Substitutions in a minibinder against a Solibacillus DUF4825 protein

Target, a DUF4825 domain-containing protein from Solibacillus, or possibly one domain of it: MKQSIKIILSIAIVLGIYYIWNQYEMYKISKELNEVSFVDSRDLTKVTVAKYPANDSSVSYNMDEVKELYRLLETMPTESVRKGKETTSNYQIKFSDKALMKSITYTIYDNDIVKREQDATAVMTSGYLKLKEPFDRTLLEEWIKKYE

Starting binder, 65 residues: FLLLYLAYENLEEMRKRIQVYKDNMHQMNPKSREFFLRIDREFQRQERIHREVTKAAIEAAHAAN

Modelled complex:
Amino acid sequence: MKQSIKIILSIAIVLGIYYIWNQYEMYKISKELNEVSFVDSRDLTKVTVAKYPANDSSVSYNMDEVKELYRLLETMPTESVRKGKETTSNYQIKFSDKALMKSITYTIYDNDIVKREQDATAVMTSGYLKLKEPFDRTLLEEWIKKYE
Amino acid sequence: FLLLYLAYENLEEMRKRIQVYKDNMHQMNPKSREFFLRIDREFQRQERIHREVTKAAIEAAHAAN
């Protein structure tokens, strides 16, 4: 094999390994960014649970209920994904602070995709999560019916 | 060089995303800000590595002439 062909092949192999490593590093950074919060969970005092397209909803100002539901959603076993399919049938759970200036919204779609959105002064961010385990949507149905 | 371009595009996409977070650092609580700054440093390290890989690939190509 000619010496120049060996050199070019070697460069291609190294660049291929670099590209795979670059993809892995960007995935790691993306996952960590999804964990950054613009909203302090301790400030959340209100939750709205809504079902679409039926447009049924309920609201709670009970701090224990707000924190318990937030803890449940925050601790769901998930992995970050770049983009997920949004279904028309979904549940939307919005947590708001006392001043109604900041919010965190979880949208649980009719598949294994969850969208997490943060809305704070002058910034809105969102990311998609894929559920590793089925989420029990009957809890959300009970929530909505409880406060109808 | 196609692989270098694809890696460059990955870095540019991430840089834009990180810039949105950086522009809004004042809204992060202290622990989130510290965590984000570590992420930003790691990303800057990845940008430096890409520049070094690009430089090495160019030098290797010149040596093949």

The binder's two helices lay along a helical stretch of the target that presented Leu15, Tyr18, Tyr19, Trp21, Met26, Ile29 and Leu33. The turn between the binder's helices sat near a target loop spanning Val36 to Asp40 and a strand bearing Val123. All structures and binding effects described here were predicted by computation, and none was measured. Each variant was made from the current lead, initially the starting binder, and compared with it.

The first variant combined Q27L, N29L and Q46R, and no effect on affinity was expected. At the end of the first helix, binder Leu27 traded the glutamine's contacts with target Ala120 and Thr121 for packing on Phe38 and Val123. In the turn, binder Leu29 settled against target Ser37 and Asp40. On the second helix, binder Arg46 touched target Trp21, Glu25 and Met26, as glutamine had.

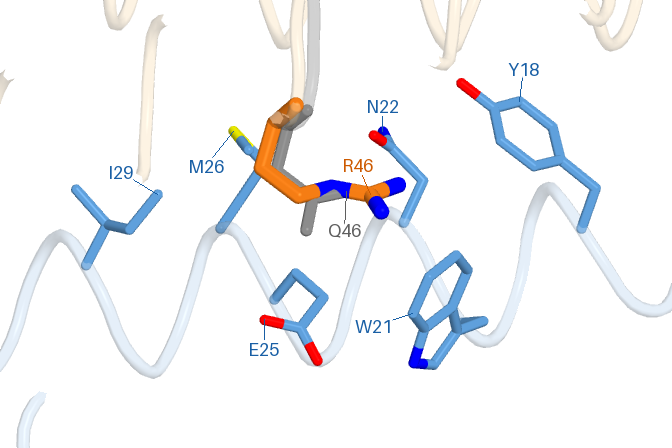
Q46R near target Trp21, Glu25 and Met26, with the old side chain gray, the new one orange and target residues blue in all close-ups. These views use one predicted model apiece and draw its polar contacts as dashes; some don't hold up in repeat predictions, and the text doesn't count them.

With R17Y and F35V, predicted binding held. On the first helix, binder Arg17 had hydrogen-bonded to target Ser30 and Asn34, whereas tyrosine only packed on Leu33. Early in the second helix, binder Val35 largely gave up the phenylalanine's contact with target Glu32 and Val36. Neither set of contacts appeared indispensable.

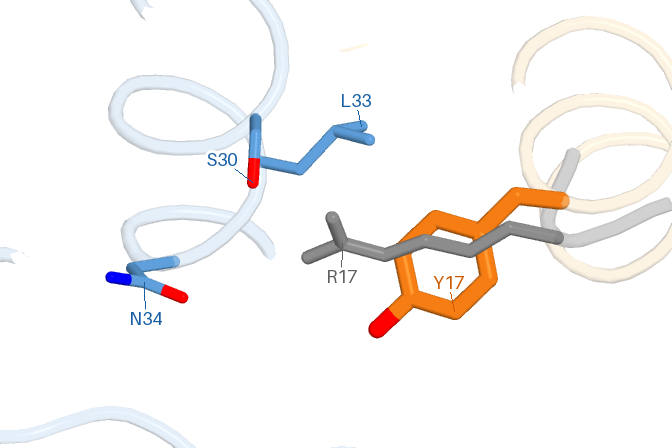
R17Y beside target Ser30, Leu33 and Asn34.

Upon F35Y and A60W, the modelled complex formed about as readily. Binder Tyr35 kept the ring's packing and added a hydrogen bond to target Glu35. Near the binder's C-terminus, Trp60 reached target Val14 as well as Ile11. The extra contacts brought no net benefit.

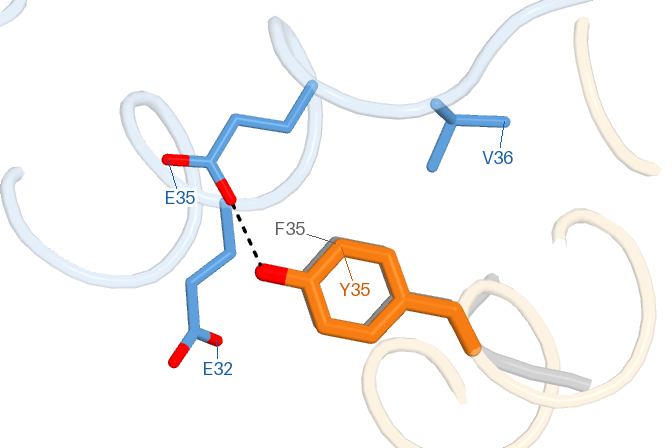
F35Y beside target Glu32, Glu35 and Val36.

The expected effect of L3I, L4Q and N10F, all on the first helix, was neutral. Binder Ile3 still packed on target Leu15 and Tyr19, while Gln4 left Leu15. Binder Phe10 replaced the asparagine's hydrogen bonds to target Asn22 and Gln23 with packing on Tyr19 and Gln23, so this position could apparently accommodate a ring.

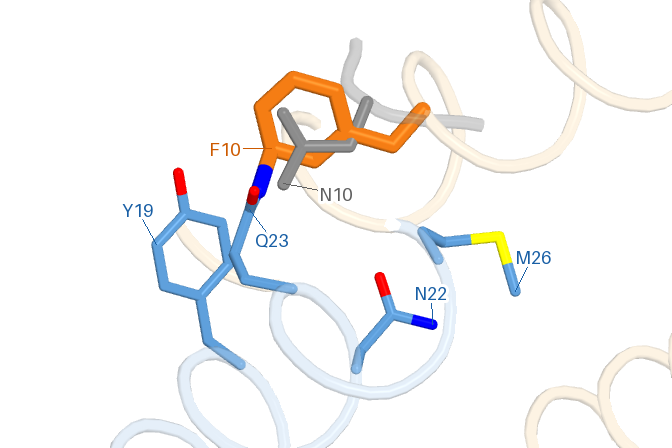
N10F beside target Tyr19, Asn22 and Gln23.

For A7E with N24M, predicted binding worsened. Binder Ala7 had fitted against target Tyr18 and Asn22. Glutamate also reached target Tyr19, but neighboring binder residues Leu3, Leu6 and Asn10 lost contacts, suggesting that a long, charged side chain disturbed the fit. Binder Met24 kept target Val123 but lost Phe38, which may also have contributed.

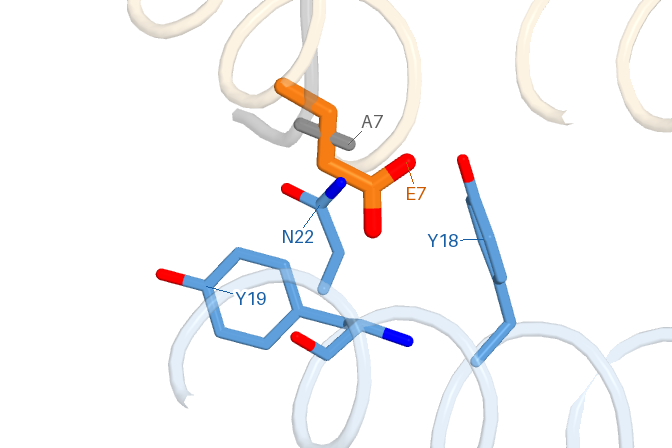
A7E beside target Tyr18, Tyr19 and Asn22.

Upon A7K, I18W and A57K, the complex was predicted to form far less readily, and it could not be modelled reliably. In the lead, binder Ile18 had rested on target Leu33, Ala7 on Tyr18 and Asn22, and Ala57 had grazed Leu15. Crowding or burial of charge was plausible, but no single substitution could be blamed.

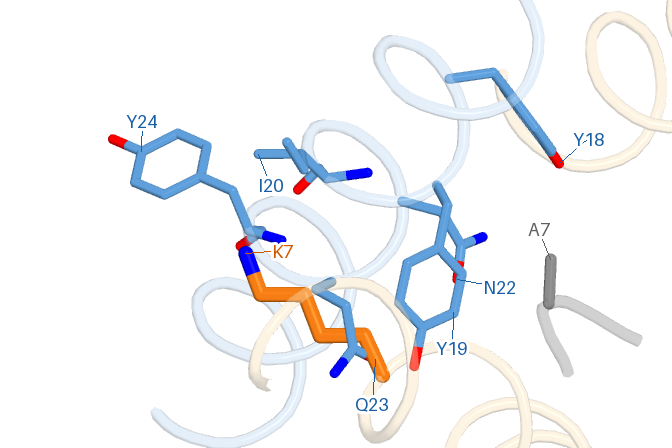
A7K near target Tyr18, Tyr19 and Asn22, with the variant superimposed on the lead's pose.

No effect on affinity was expected from E13F with N29L. On the first helix, binder Phe13 gave up the glutamate's salt bridge to target Arg82 and found no lasting partner. Binder Leu29 packed on target Ser37 and Asp40, which asparagine had scarcely reached, and formed a backbone hydrogen bond with Ser37. The changes may have offset each other, or both may have been minor.

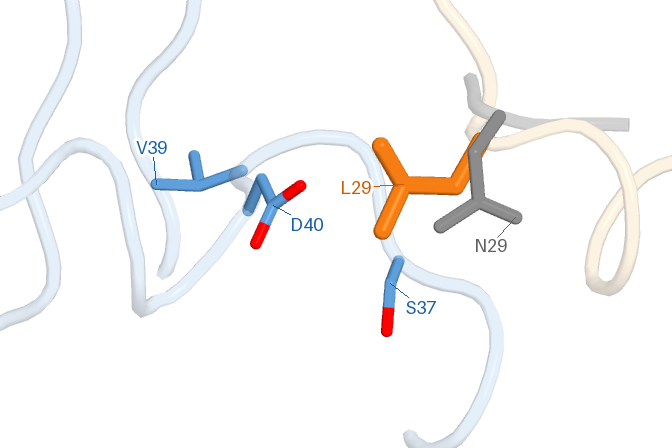
N29L beside target Ser37, Val39 and Asp40.

When Q27L was paired with N29S, predicted binding held. Binder Leu27 moved onto target Phe38, sacrificing the glutamine's hydrogen bond to the Thr121 backbone, and the small binder Ser29 made no stable contact. The starting binder thus remained the lead.

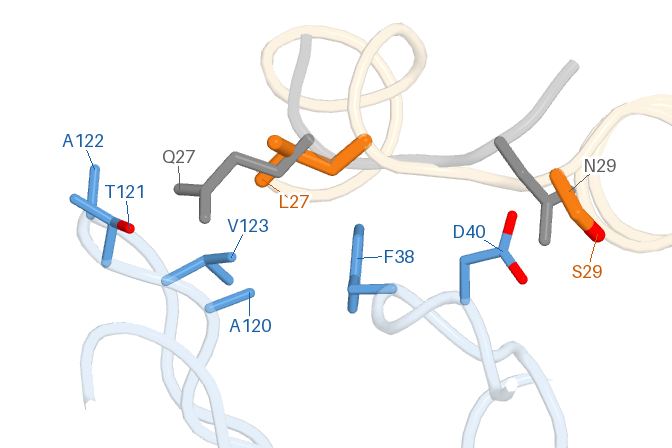
Q27L and N29S near target Phe38, Asp40, Thr121 and Val123.

Upon Y21H and M28V, the complex was expected to form far less readily, and no dependable binding mode emerged. Binder Tyr21 had covered target Leu33, Val36 and Phe38 and hydrogen-bonded to the Leu33 backbone, while Met28 in the turn had packed on the same valine and phenylalanine. Shortening both side chains probably left this hydrophobic patch poorly covered.

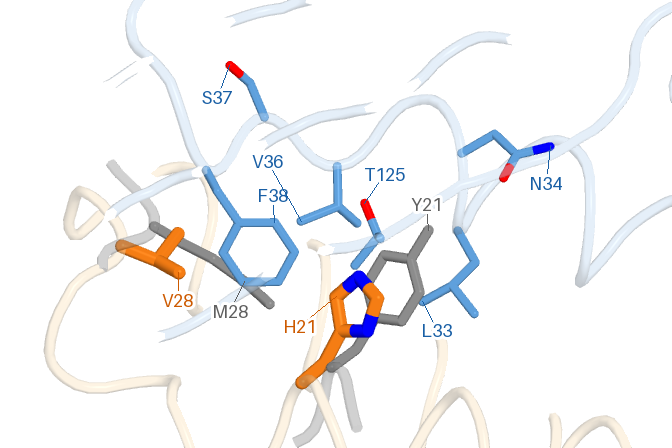
Y21H and M28V near target Leu33, Val36 and Phe38.

The predicted effect of V20L, Q27L and N29L on affinity was beneficial, and this variant became the current lead. On the first helix, binder Leu20 reached target Val123, where valine had made no consistent contact. Binder Leu27 packed on target Phe38 and Val123, and Leu29 again engaged Ser37 and Asp40. The latter two substitutions had been neutral alongside Q46R, so Leu20 may have completed a hydrophobic cluster, although it was never tested alone.

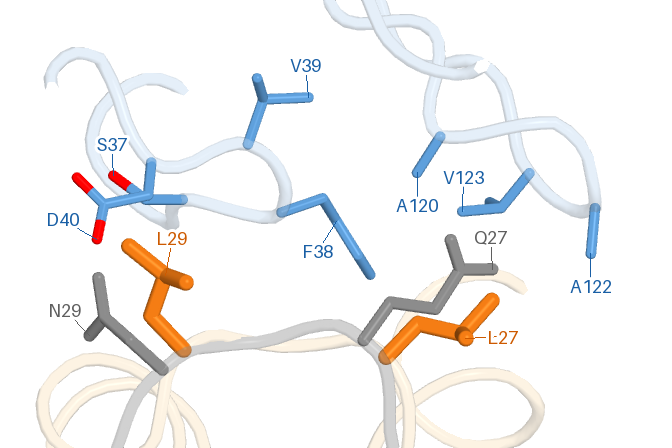
Q27L and N29L near target Ser37, Phe38, Asp40 and Val123.

With A7Y, N24I and L29N, computed binding worsened. Binder Tyr7 spread over target Leu15, Tyr18 and Tyr19 and made backbone hydrogen bonds, while Ile24 added target Phe38 to its contact with Val123. However, restoring asparagine at binder position 29 released target Ser37 and Asp40, and the salt bridge to Arg82 disappeared. Local gains may have come at the expense of the overall fit.

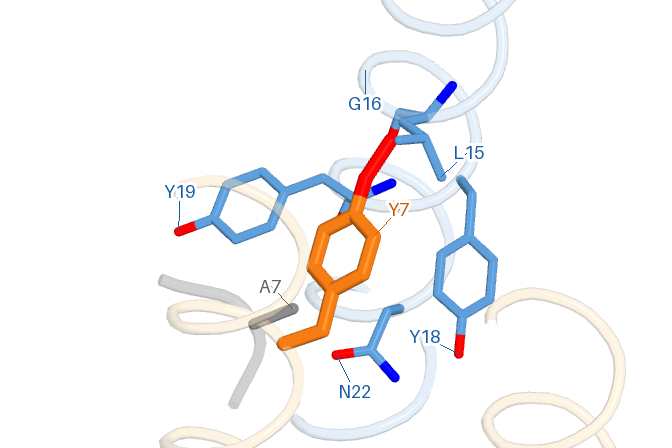
A7Y beside target Leu15, Tyr18, Tyr19 and Asn22.

Upon F36I and F43L, both on the second helix, the modelled complex formed far less readily. Binder Ile36 touched target Val36 instead of Leu33, while Leu43 retained the phenylalanine's partners, target Met26 and Ile29. Binder Arg17 and Tyr21 also lost hydrogen bonds. The rings may have filled space that smaller side chains could not, supporting the opposite helix too.

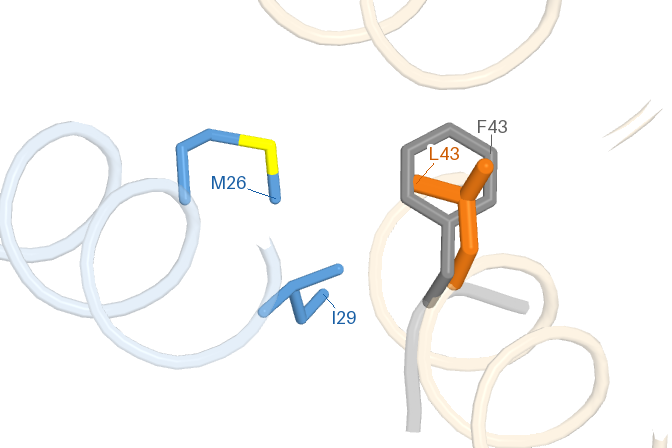
F43L beside target Met26 and Ile29.

A7S with F36Y had no expected effect on affinity. Binder Ser7 only brushed target Tyr18, Tyr19 and Asn22, and binder Tyr36 preserved the packing on target Leu33. Keeping one position small and the other aromatic was apparently enough to absorb the added hydroxyls.

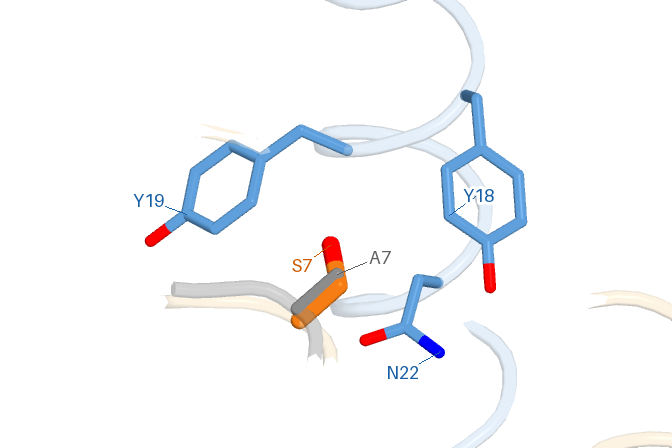
A7S beside target Tyr18, Tyr19 and Asn22.

For F35L and I39V, predicted binding held. Binder Leu35 stayed on target Glu35 and Val36 but left Glu32. One helical turn away, binder Val39 kept target Glu32 but no longer reached Leu33. Modest trimming seemed tolerable along this side of the second helix.

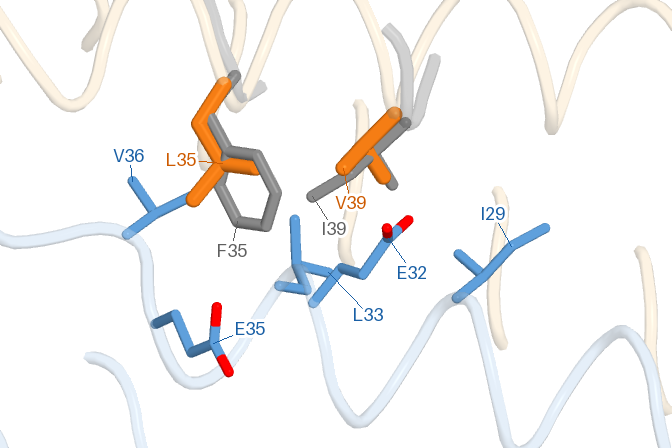
F35L and I39V near target Glu32, Leu33, Glu35 and Val36.

Upon N10Y and F35Q, the complex was predicted to form more readily, and both substitutions passed into the current lead. Binder Tyr10 exchanged the asparagine's hydrogen bonds for packing on target Gln23, Met26 and Arg82. Binder Gln35 replaced ring packing with a hydrogen bond to target Glu35, a reasonable match for an acidic surface. The earlier Phe10 had not reached Met26 or Arg82, so tyrosine's broader contact may have mattered, but the two contributions were not separated.

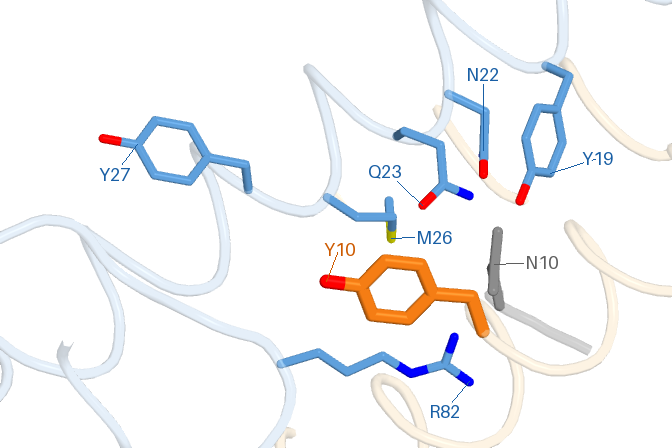
N10Y beside target Gln23, Met26 and Arg82.

The computed effect of Y10Q, L29P and E34K was strongly detrimental. Binder Gln10 hydrogen-bonded to target Asn22 and Gln23 but left Met26 and Arg82, and the salt bridge from binder Glu13 was lost. Binder Pro29, which has no backbone NH, kept only target Asp40 and lost the hydrogen bond with Ser37. Binder position 34 made no steady contact with either charge, so contacts could not explain any part it played.

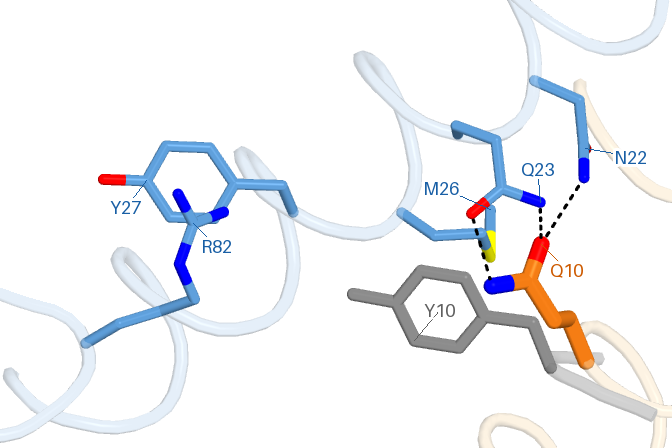
Y10Q beside target Asn22, Gln23, Met26 and Arg82.

With N24I, L29R and I39W, predicted binding worsened greatly, and the binder's placement became uncertain. In the lead, binder Asn24 had touched target Val123, Leu29 had lain on Ser37 and Asp40, and Ile39 on Glu32 and Leu33. Tryptophan may have been too bulky where valine had been tolerated, but the cause remained unresolved.

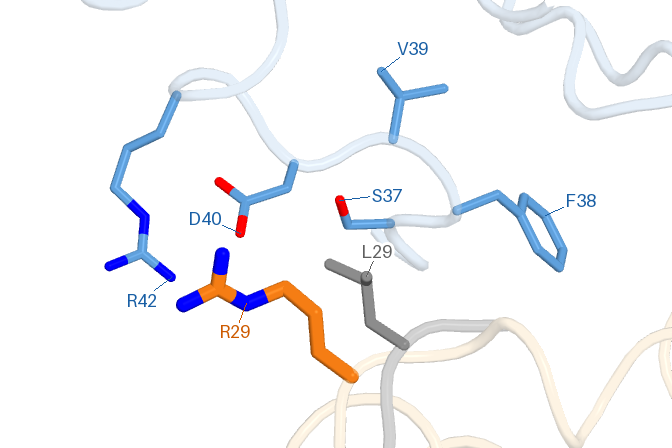
L29R near target Ser37, Asp40 and Arg42.

Upon Y10Q and L29M, the modelled complex formed less readily. Binder Met29 preserved the leucine's packing and backbone hydrogen bond. Binder Gln10 hydrogen-bonded to target Gln23 and touched Arg82 but lost Met26. Because the turn kept its contacts, removal of the tyrosine ring was the likelier cause.

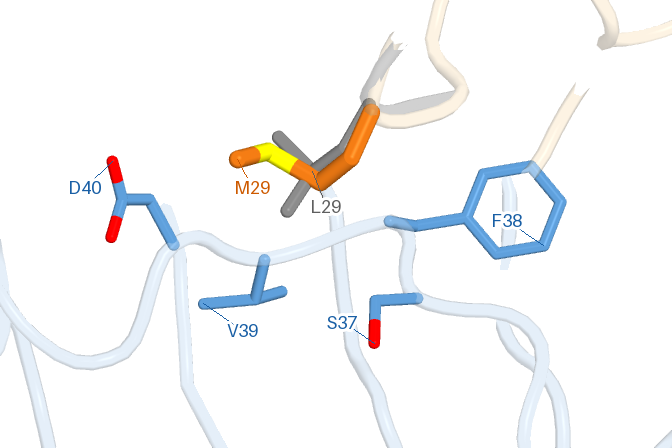
L29M beside target Ser37 and Asp40.

E13S, R17M and F36I had a strongly detrimental predicted effect on affinity. Binder Ser13 lost target Arg82, Met17 lost the hydrogen bonds to Ser30 and Asn34, and Ile36 again shifted from Leu33 to Val36. Binder Leu20 and Leu27 also came away from target Val123. Positions 13 and 17 had each tolerated substitution before, whereas F36I had now featured in both this large decline and an earlier one, making it a suspect though not an isolated cause.

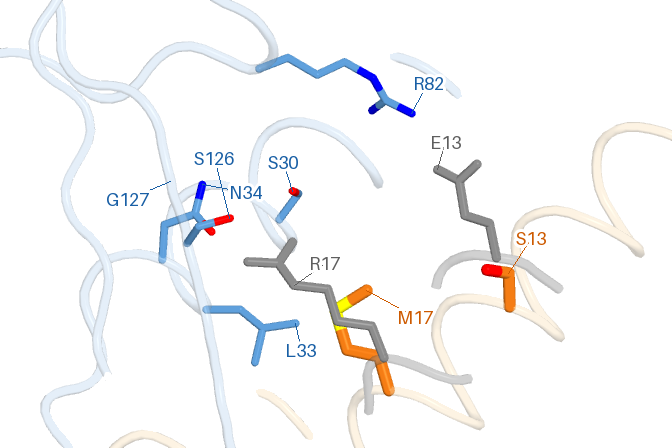
R17M and E13S near target Ser30, Leu33, Asn34 and Arg82.

The best design overall carried N10Y, V20L, Q27L, N29L and F35Q. It was predicted to bind far better than the starting binder, and its interface was modelled with confidence.

Final binder: FLLLYLAYEYLEEMRKRIQLYKDNMHLMLPKSREQFLRIDREFQRQERIHREVTKAAIEAAHAAN

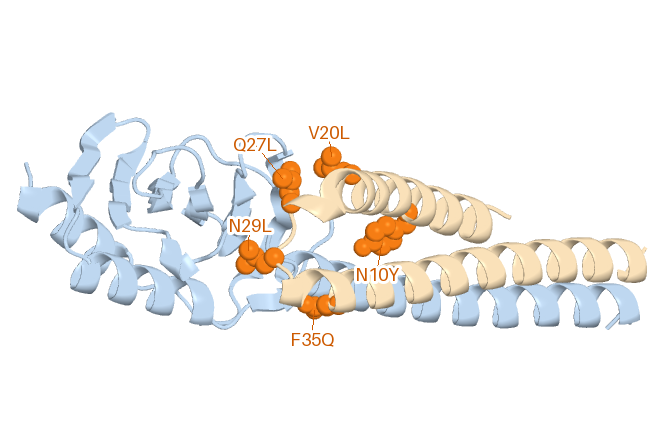
The whole final complex, with the target pale blue, the binder pale orange and side chains that differ from the start as orange spheres.

For this target, the predictions favored continuous hydrophobic coverage from Met26, Ile29 and Leu33 to Val36, Phe38 and Val123. Binder Met14, Ile18, Phe36 and Phe43 covered the helical part, and Tyr21 and Met28 covered the loop. Leucines at binder positions 20 and 27 extended the surface to target Val123, while Leu29 held Ser37 and Asp40 through packing and a backbone hydrogen bond. Binder position 10 appeared best served by tyrosine lying across target Gln23, Met26 and Arg82.

Around this core, the favored design matched polar partners: binder Glu13 with target Arg82, Arg17 with Ser30 and Asn34, and Gln35 with Glu35. Each of these positions tolerated alternatives in some variant. The predictions argued against large or charged residues at binder position 7, glutamine at 10, proline at 29, tryptophan at 18 or 39, and smaller side chains at 21, 28, 36 and 43. Since every variant combined substitutions, these cautions applied most firmly to the combinations tried.